# Fitting a helical minibinder to a Photobacterium strand surface

An exposed surface of β-strands poses a mixed chemical problem: aromatic rings that favor burial lie beside charged and polar groups that need water or a partner. Here the surface belonged to a carboxypeptidase regulatory-like domain-containing protein from Photobacterium, and the design facing it was a 91-residue minibinder.

Target sequence: MSSLKVLTATAVIVMSTSAFADIRVADTHNGAWITVTENGQPAANASVSVANVPQQKKAYQTDEKGRVFIPLTLENSRSIKYKAKTESGRESSRFAFHSTNK

Starting binder: SLEAKLKDMIADIIEVFENFLKAIEKDSKIVRSLVRRLKRVASEEDNAKKILDEFERILSNYVKKPKHKKILRDMMQLFRSDIREEIAAHQ

The two are predicted to dock like this:
């Protein structure tokens, strides 16, 4: 017997949990340790750069643990905008204060 | 949403100001008091531009040394520009 009534279609509402990248900054006087996560997991090979330091155009790649050190040789303490792009293409940015000398 | 994004940006800005204040002020009670005032402004005002204006007013009344005033001015310019760009990106 292959004649079956139409199966009730179960609507699977795919809740798109936003895949998000997050940036954590641990500032030091000569740079910052950056940790990038994607959905709470380390984001390896994420590209991290500083947006508001024109003389520092280099992008840095995170390691297997989602970490990278960005050297900062700045004359004055200031806010730095860090930008990250994960391998999956997720982007994030955040400000962090960089302290040099008081 | 734009509103949610701006709220996240304001929270990040408050954290930047907290760390700036810690770098120039040794009395942690003063830092906590100023940060509490910034957070109150952010909780009571919905307009990001007005929030930043009030942040600048509060911090300008506190910050006295010319070099610290310059840091504050430069940070405010950066934050206003970033807020403006975010709004434009959602148009």
């Amino acid at each position: 017997m292959s004649s079956l009534k139409v199966l009730t279609a179960t609507a699977v509402i795919v809740m798109s949990t936003s895949a998000f990248a997050d940036i954590r900054v641990a500032d030091t006087h000569n740079g910052a340790w950056i940790t990038v996560t994607e959905n709470g997991q380390p984001a390896a090979n994420a590209s991290v750069s500083v947006a508001n330091v024109p003389q520092q155009k280099k992008a840095y790649q995170t390691d297997e643990k989602g970490r990278v050190f960005i050297p900062l040789t700045l004359e004055n303490s200031r806010s730095i905008k860090y930008k990250a792009k994960t391998e999956s293409g997720r982007e994030s940015s955040r400000f962090a204060f960089h302290s040099t000398n008081k | 949403s734009l509103e949610a994004k701006l709220k996240d940006m304001i929270a990040d800005i408050i954290e930047v100001f907290e760390n700036f204040l810690k770098a120039i002020e040794k009395d942690s009670k003063i830092v906590r008091s100023l940060v509490r005032r910034l957070k109150r402004v952010a909780s009571e005002e919905d307009n990001a531009k007005k929030i930043l204006d009030e942040f600048e007013r509060i911090l300008s009344n506190y910050v006295k040394k010319p070099k610290h005033k310059k840091i504050l001015r430069d940070m405010m310019q950066l934050f206003r520009s970033d807020i403006r760009e975010e709004i434009a990106a959602h148009q």

In the starting model, binder helices 1 and 4 covered the target's Phe95 and Phe97, with salt bridges to its Arg94 and Lys81 alongside. Each round made a change to the parent, meaning the best design up to that point. All structures and binding effects were predicted by a model, and experiments might show otherwise.

## Round 1: E15R

Binder Glu15, on helix 1, formed a salt bridge with target Arg94 and was replaced by arginine. Predicted binding was weaker, and the starting design remained the parent. No reliable bound arrangement emerged, but the charge reversal probably turned an attraction into a repulsion.

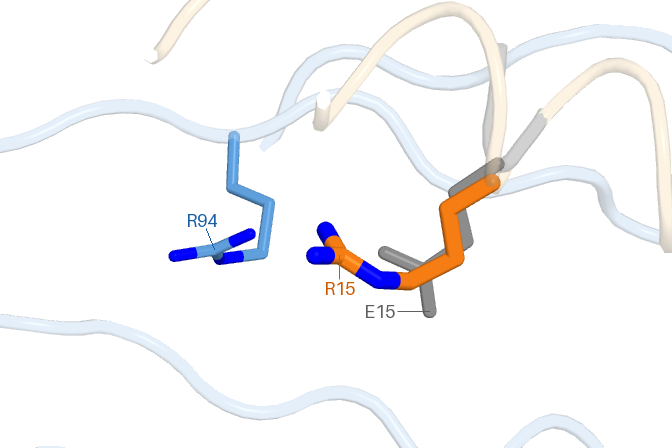
E15R beside target Arg94, with the old side chain in gray, the new one in orange and the target in blue. Only one of the repeated predictions is pictured each time, with dashes for its possible hydrogen bonds; the text follows the consensus of the predictions, so the two can differ.

## Round 2: N19F

Phenylalanine replaced binder Asn19, which lay against target Phe97 from helix 1. The change was predicted to destabilize the complex severely and was dropped. The binder's placement became uncertain. Two aromatic rings can stack well, but a space suited to a small amide may have had no room for another ring.

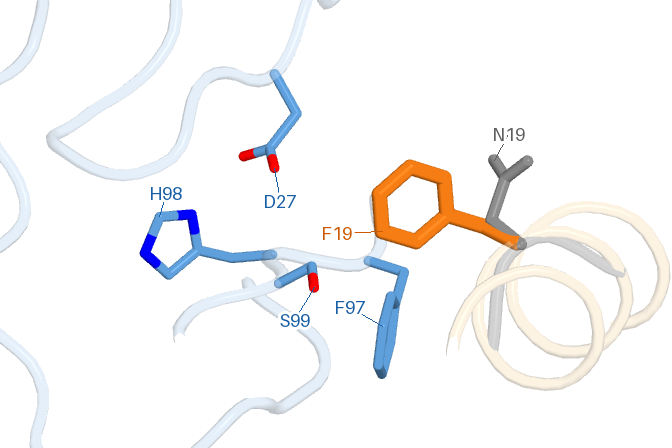
N19F overlaid on the parent's pose, near target Phe97, His98 and Ser99.

## Round 3: I71Q

Binder Ile71, on helix 4, only grazed target Ser77 and Phe97 before it was changed to glutamine. Predicted binding was much weaker, so isoleucine stayed. The variant had no well-defined docking, and such light contacts hardly explained the loss. Isoleucine may also have supported the binder's own hydrophobic packing.

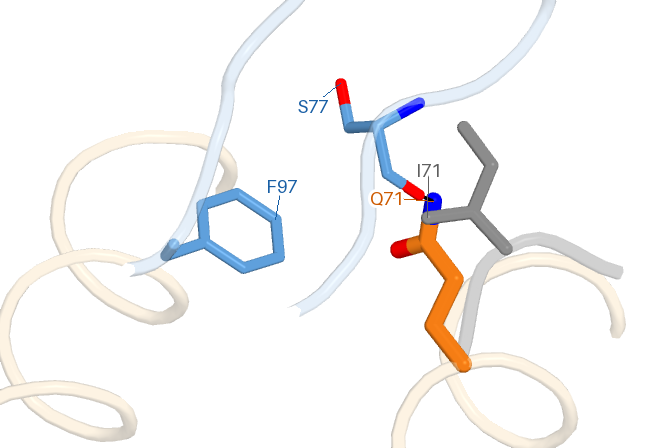
I71Q with target Ser77 and Phe97.

## Round 4: D46E

Binder Asp46, a loop residue without lasting target contact, became glutamate. Predicted binding was essentially unchanged, and the parent was kept. Glutamate likewise made no persistent contact, so lengthening the side chain while conserving its charge probably mattered little.

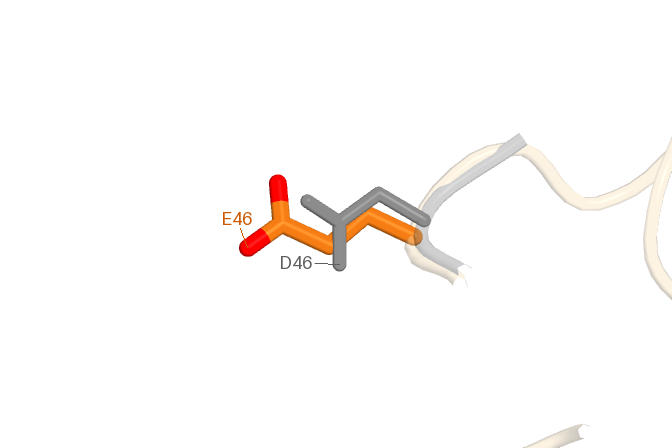
D46E, with no target residue close enough to be drawn.

## Round 5: D12H

Histidine took the place of binder Asp12, which formed a salt bridge from helix 1 to target Arg94. This was predicted to impair binding greatly and was not retained. The complex could not be modelled with confidence. A mostly neutral ring presumably gave up the charge pairing without supplying a useful substitute.

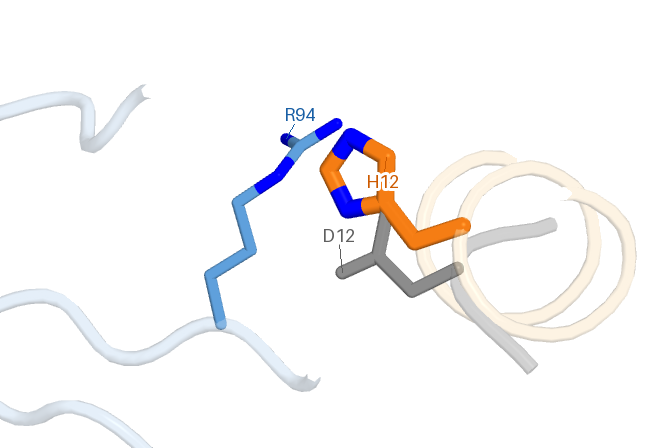
D12H next to target Arg94.

## Round 6: D12W

The same binder aspartate, still paired with target Arg94, was changed to tryptophan. Predicted binding was far weaker, leaving the parent in place. No dependable pose was found. As with histidine, a rigid ring may have fitted poorly beside the target strand.

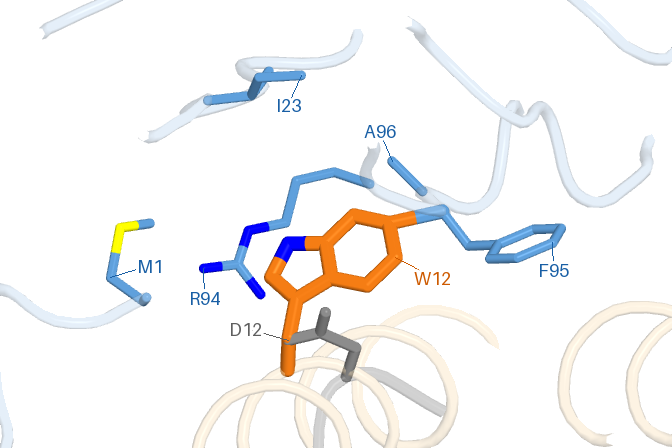
D12W with target residues including Arg94, Phe95 and Ala96.

## Round 7: M75L

Binder Met75, on helix 4, rested on target Ser79 and Phe97 and was replaced by leucine. The change was predicted to destabilize the complex strongly and was discarded. Its new contacts could not be assigned. Although both residues are hydrophobic, leucine's forked side chain may have crowded a spot that flexible methionine could accommodate.

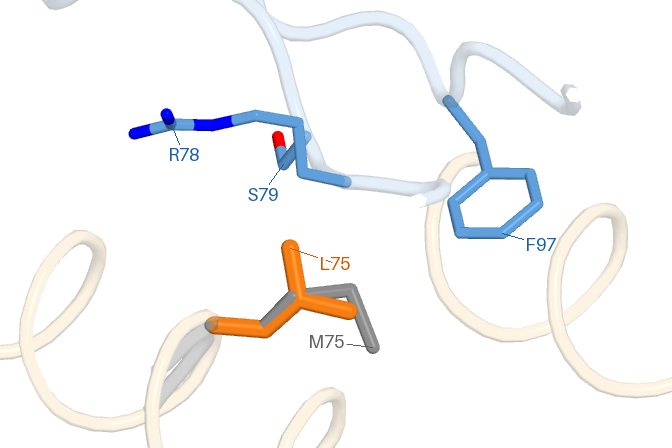
M75L superimposed on the parent's pose, with target Arg78, Ser79 and Phe97.

## Round 8: F20L

Leucine was substituted for binder Phe20, a helix 1 residue in contact with target Phe97. Predicted binding was much weaker, and phenylalanine was kept. The model settled on no clear binding mode. Hydrophobicity alone seemed insufficient, perhaps because the contact depended on a flat aromatic surface.

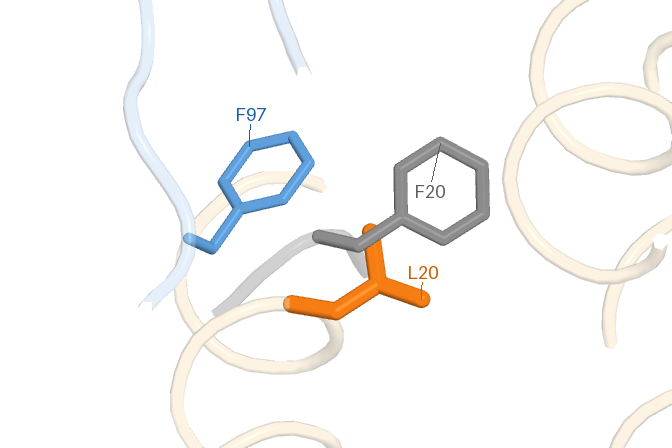
F20L beside target Phe97.

## Round 9: A23Y

Binder Ala23, farther along helix 1, brushed target Phe97 and Ser99 and was enlarged to tyrosine. Predicted binding stayed about the same, and the change was not adopted. Tyrosine hydrogen-bonded to target Ser77 and packed against Ser77, Phe97 and Ser99. The added contacts brought no net benefit, possibly because ordering and desolvating the large side chain offset them.

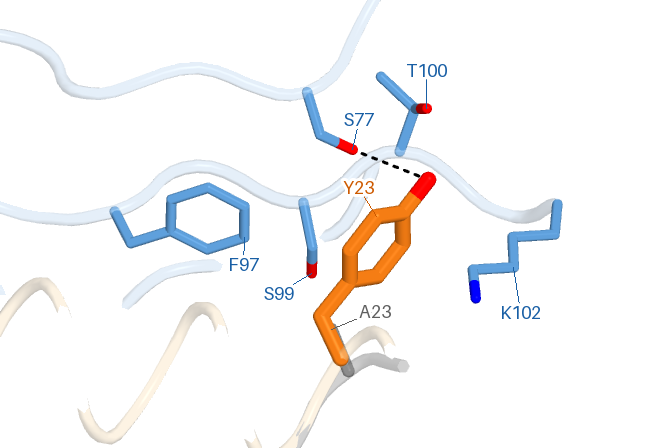
A23Y among target residues including Ser77, Phe97 and Ser99.

## Round 10: F20A

The ring of binder Phe20, which met target Phe97, was removed by a change to alanine. This was predicted to impair binding, though less than leucine had, and the parent stood. The pose was again uncertain. Loss of the aromatic contact was a likely cause, but the contacts did not explain why alanine cost less.

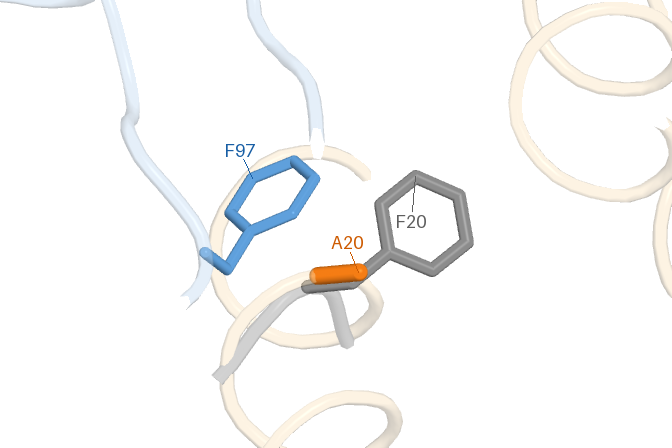
F20A with target Phe97.

## Round 11: V16M

Binder Val16, on helix 1, nestled against target Phe95, Ala96 and Phe97. With methionine in its place, predicted binding was far weaker, so valine remained. No trustworthy interface was obtained. The longer chain may have been hard to fit where the helix approached the strand closely.

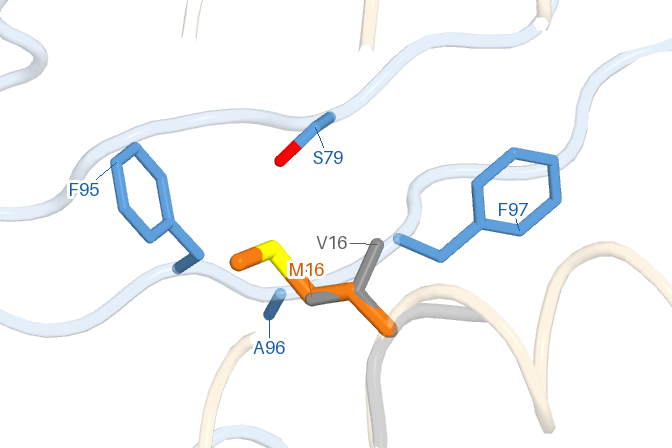
V16M laid onto the parent's pose, with target Ser79, Phe95, Ala96 and Phe97.

## Round 12: F20I

Isoleucine was tried in place of binder Phe20, opposite target Phe97. The change was predicted to destabilize the complex greatly and was set aside. The binder could not be placed reliably. Like leucine, isoleucine probably offered branched bulk where a flat ring fitted better.

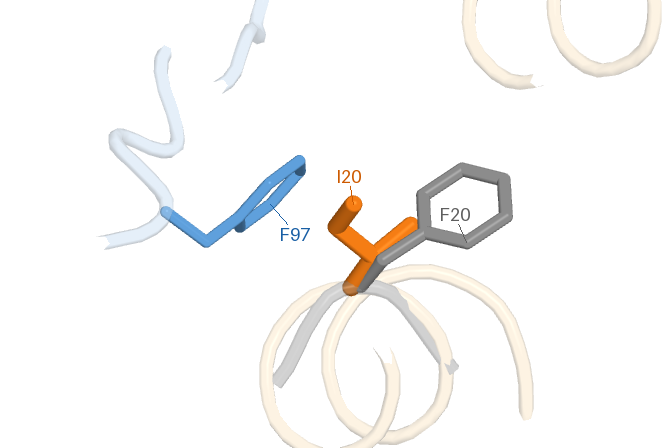
F20I overlaid on the parent's pose beside target Phe97.

## Round 13: A23S

Binder Ala23, in marginal contact with target Phe97 and Ser99, gained a hydroxyl by becoming serine. Predicted binding was much stronger, and this variant became the parent. Ser23 made a backbone hydrogen bond to Asn101 in a target loop. A small polar residue may have let that loop settle against the helix, although the bond did not establish a direct role for the hydroxyl.

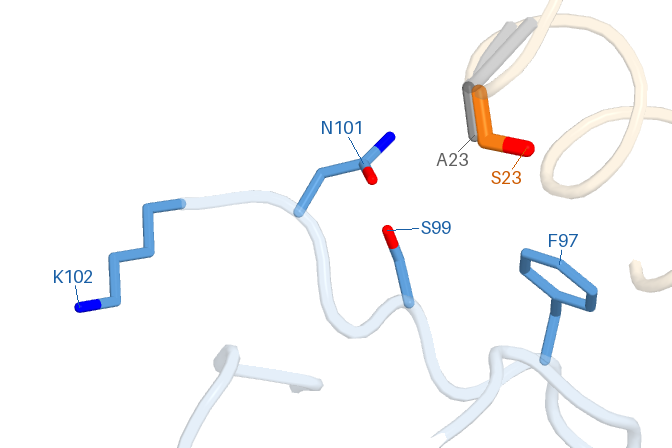
A23S with target Phe97, Ser99, Asn101 and Lys102.

## Round 14: D12Q

In the A23S parent, binder Asp12 both packed against target Arg94 and formed a salt bridge with it. Replacing it with glutamine was predicted to improve binding greatly, and D12Q+A23S was carried forward.

Gln12 still lay along Arg94 and now hydrogen-bonded to the backbone of target Phe95. Elsewhere, binder Met9 and Ile13 gained contact with Phe95 relative to the parent, as did binder Ile71 with target Ser77. The flexible amide probably reached the strand backbone in a way that aspartate and the rings could not, seating the binder well enough to outweigh the lost salt bridge.

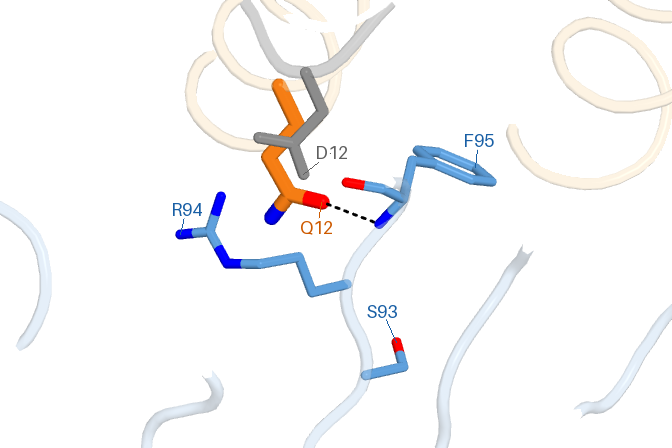
D12Q alongside target Ser93, Arg94 and Phe95.

## Round 15: M75S

Binder Met75, lying against target Ser79 and Phe97, was shortened to serine. The change was predicted to stabilize the complex, making D12Q+A23S+M75S the parent. Ser75 hydrogen-bonded to target Ser79, while binder Ile71 now packed against Phe97. Serine apparently matched the target hydroxyl and left room for a neighbor to cover the ring, a combination leucine could not offer.

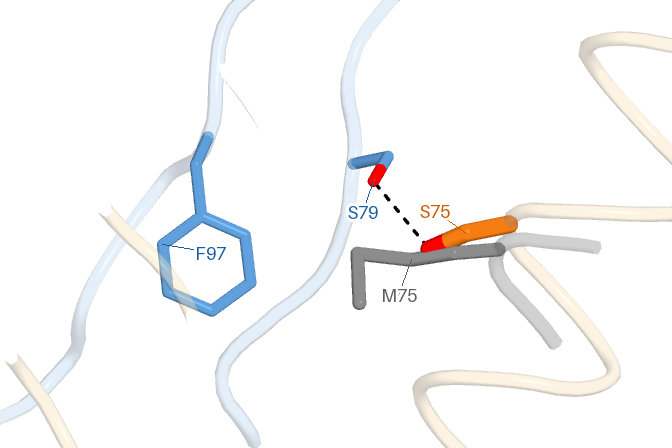
M75S near target Ser79 and Phe97.

## Round 16: S75T

Binder Ser75, hydrogen-bonded to target Ser79, was changed to threonine. Predicted binding was weaker, and serine was retained. Threonine preserved the bond and added packing against Ser79, but binder Gln12 lost its packing on target Phe95, and binder Phe79 lost its contact with target Ser79. The extra methyl group may have nudged the surfaces out of alignment.

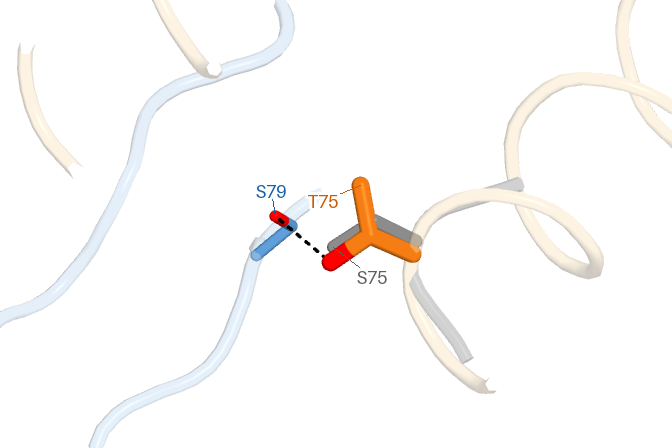
S75T opposite target Ser79.

## Round 17: F20Y

Tyrosine replaced binder Phe20 at its contact with target Phe97. The effect on predicted binding was roughly neutral, so the parent was unchanged. Tyr20 maintained the ring contact, and its hydroxyl found no target partner. This supported an aromatic preference, although the aliphatic replacements had been tested in an earlier parent.

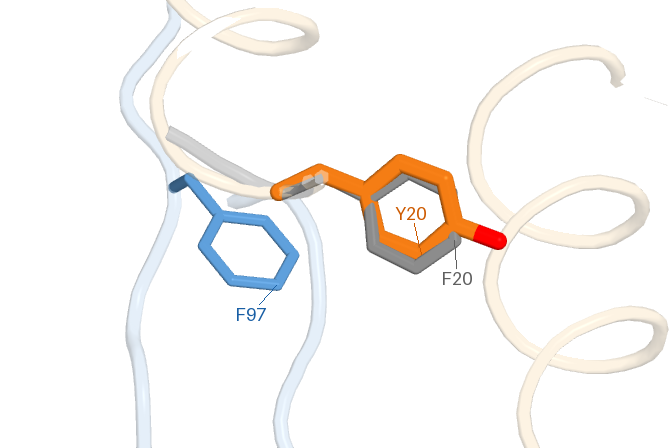
F20Y next to target Phe97.

## Round 18: V16R

Binder Val16, set against target Phe95, Ala96 and Phe97, became arginine. This was predicted to impair binding severely and was rejected. No convincing complex resulted. A long, charged side chain was probably costly to bury in this close hydrophobic contact, particularly near target Arg94.

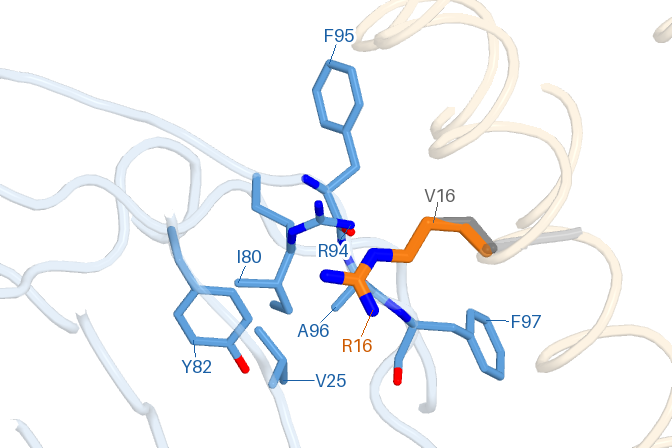
V16R placed on the parent's pose, with target residues including Arg94, Phe95, Ala96 and Phe97.

## Round 19: V16L

Leucine replaced binder Val16 over the same target residues, Phe95, Ala96 and Phe97. Predicted binding was comparable to the parent's, and valine stayed. Leu16 kept those contacts and reached target Ser79, while binder Gln12 lost its packing on Phe95, so gain and loss may have cancelled. Leucine's more compact shape might explain the contrast with methionine, but so might the different parent.

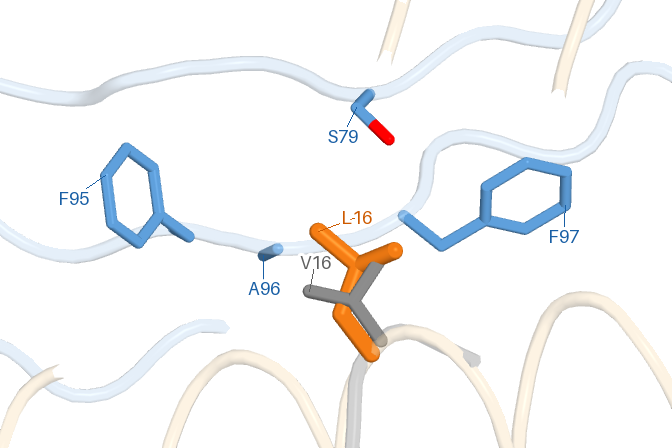
V16L with target Ser79, Phe95, Ala96 and Phe97.

## The resulting design

The best design in the series was D12Q+A23S+M75S. Its interface was modelled with confidence, and its predicted binding was far stronger than that of the starting design.

Final binder: SLEAKLKDMIAQIIEVFENFLKSIEKDSKIVRSLVRRLKRVASEEDNAKKILDEFERILSNYVKKPKHKKILRDSMQLFRSDIREEIAAHQ

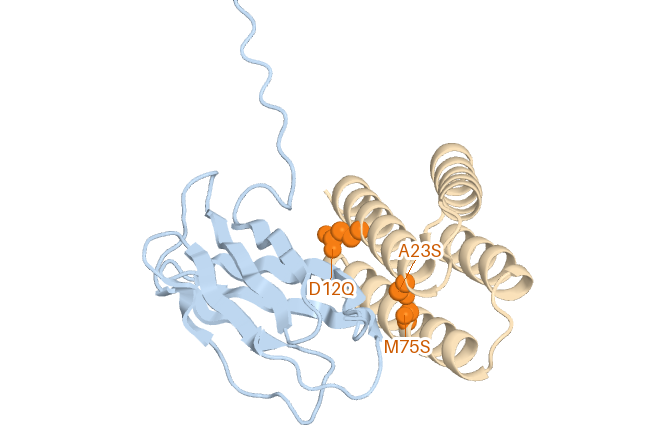
The whole final complex, with the target in pale blue, the binder in pale orange and the side chains that differ from the start as orange spheres.

## What this target wants from a binder

The predictions favored a closely fitted hydrophobic center over target Phe95 and Phe97. On the binder, this meant valine or leucine at position 16, phenylalanine or tyrosine at 20, and isoleucine over glutamine at 71. Binder Met9, Ile13, Leu78 and Phe79 also covered Phe95, and binder Asp82 paired with target Lys81, but these positions were never varied.

Around that center, the predictions favored polar binder residues of suitable reach: Gln12 for the target's Phe95 backbone, Glu15 for its Arg94, Asn19 against its Phe97, Ser23 near its Asn101 and Ser75 for its Ser79. They disfavored rings at binder positions 12 and 19, arginine at 15 or 16, methionine at 16, loss of the ring at 20 and branching at 75. Extra contacts from a larger side chain were not enough by themselves, and every gain in predicted binding came with a neutral polar residue and a new hydrogen bond to the target.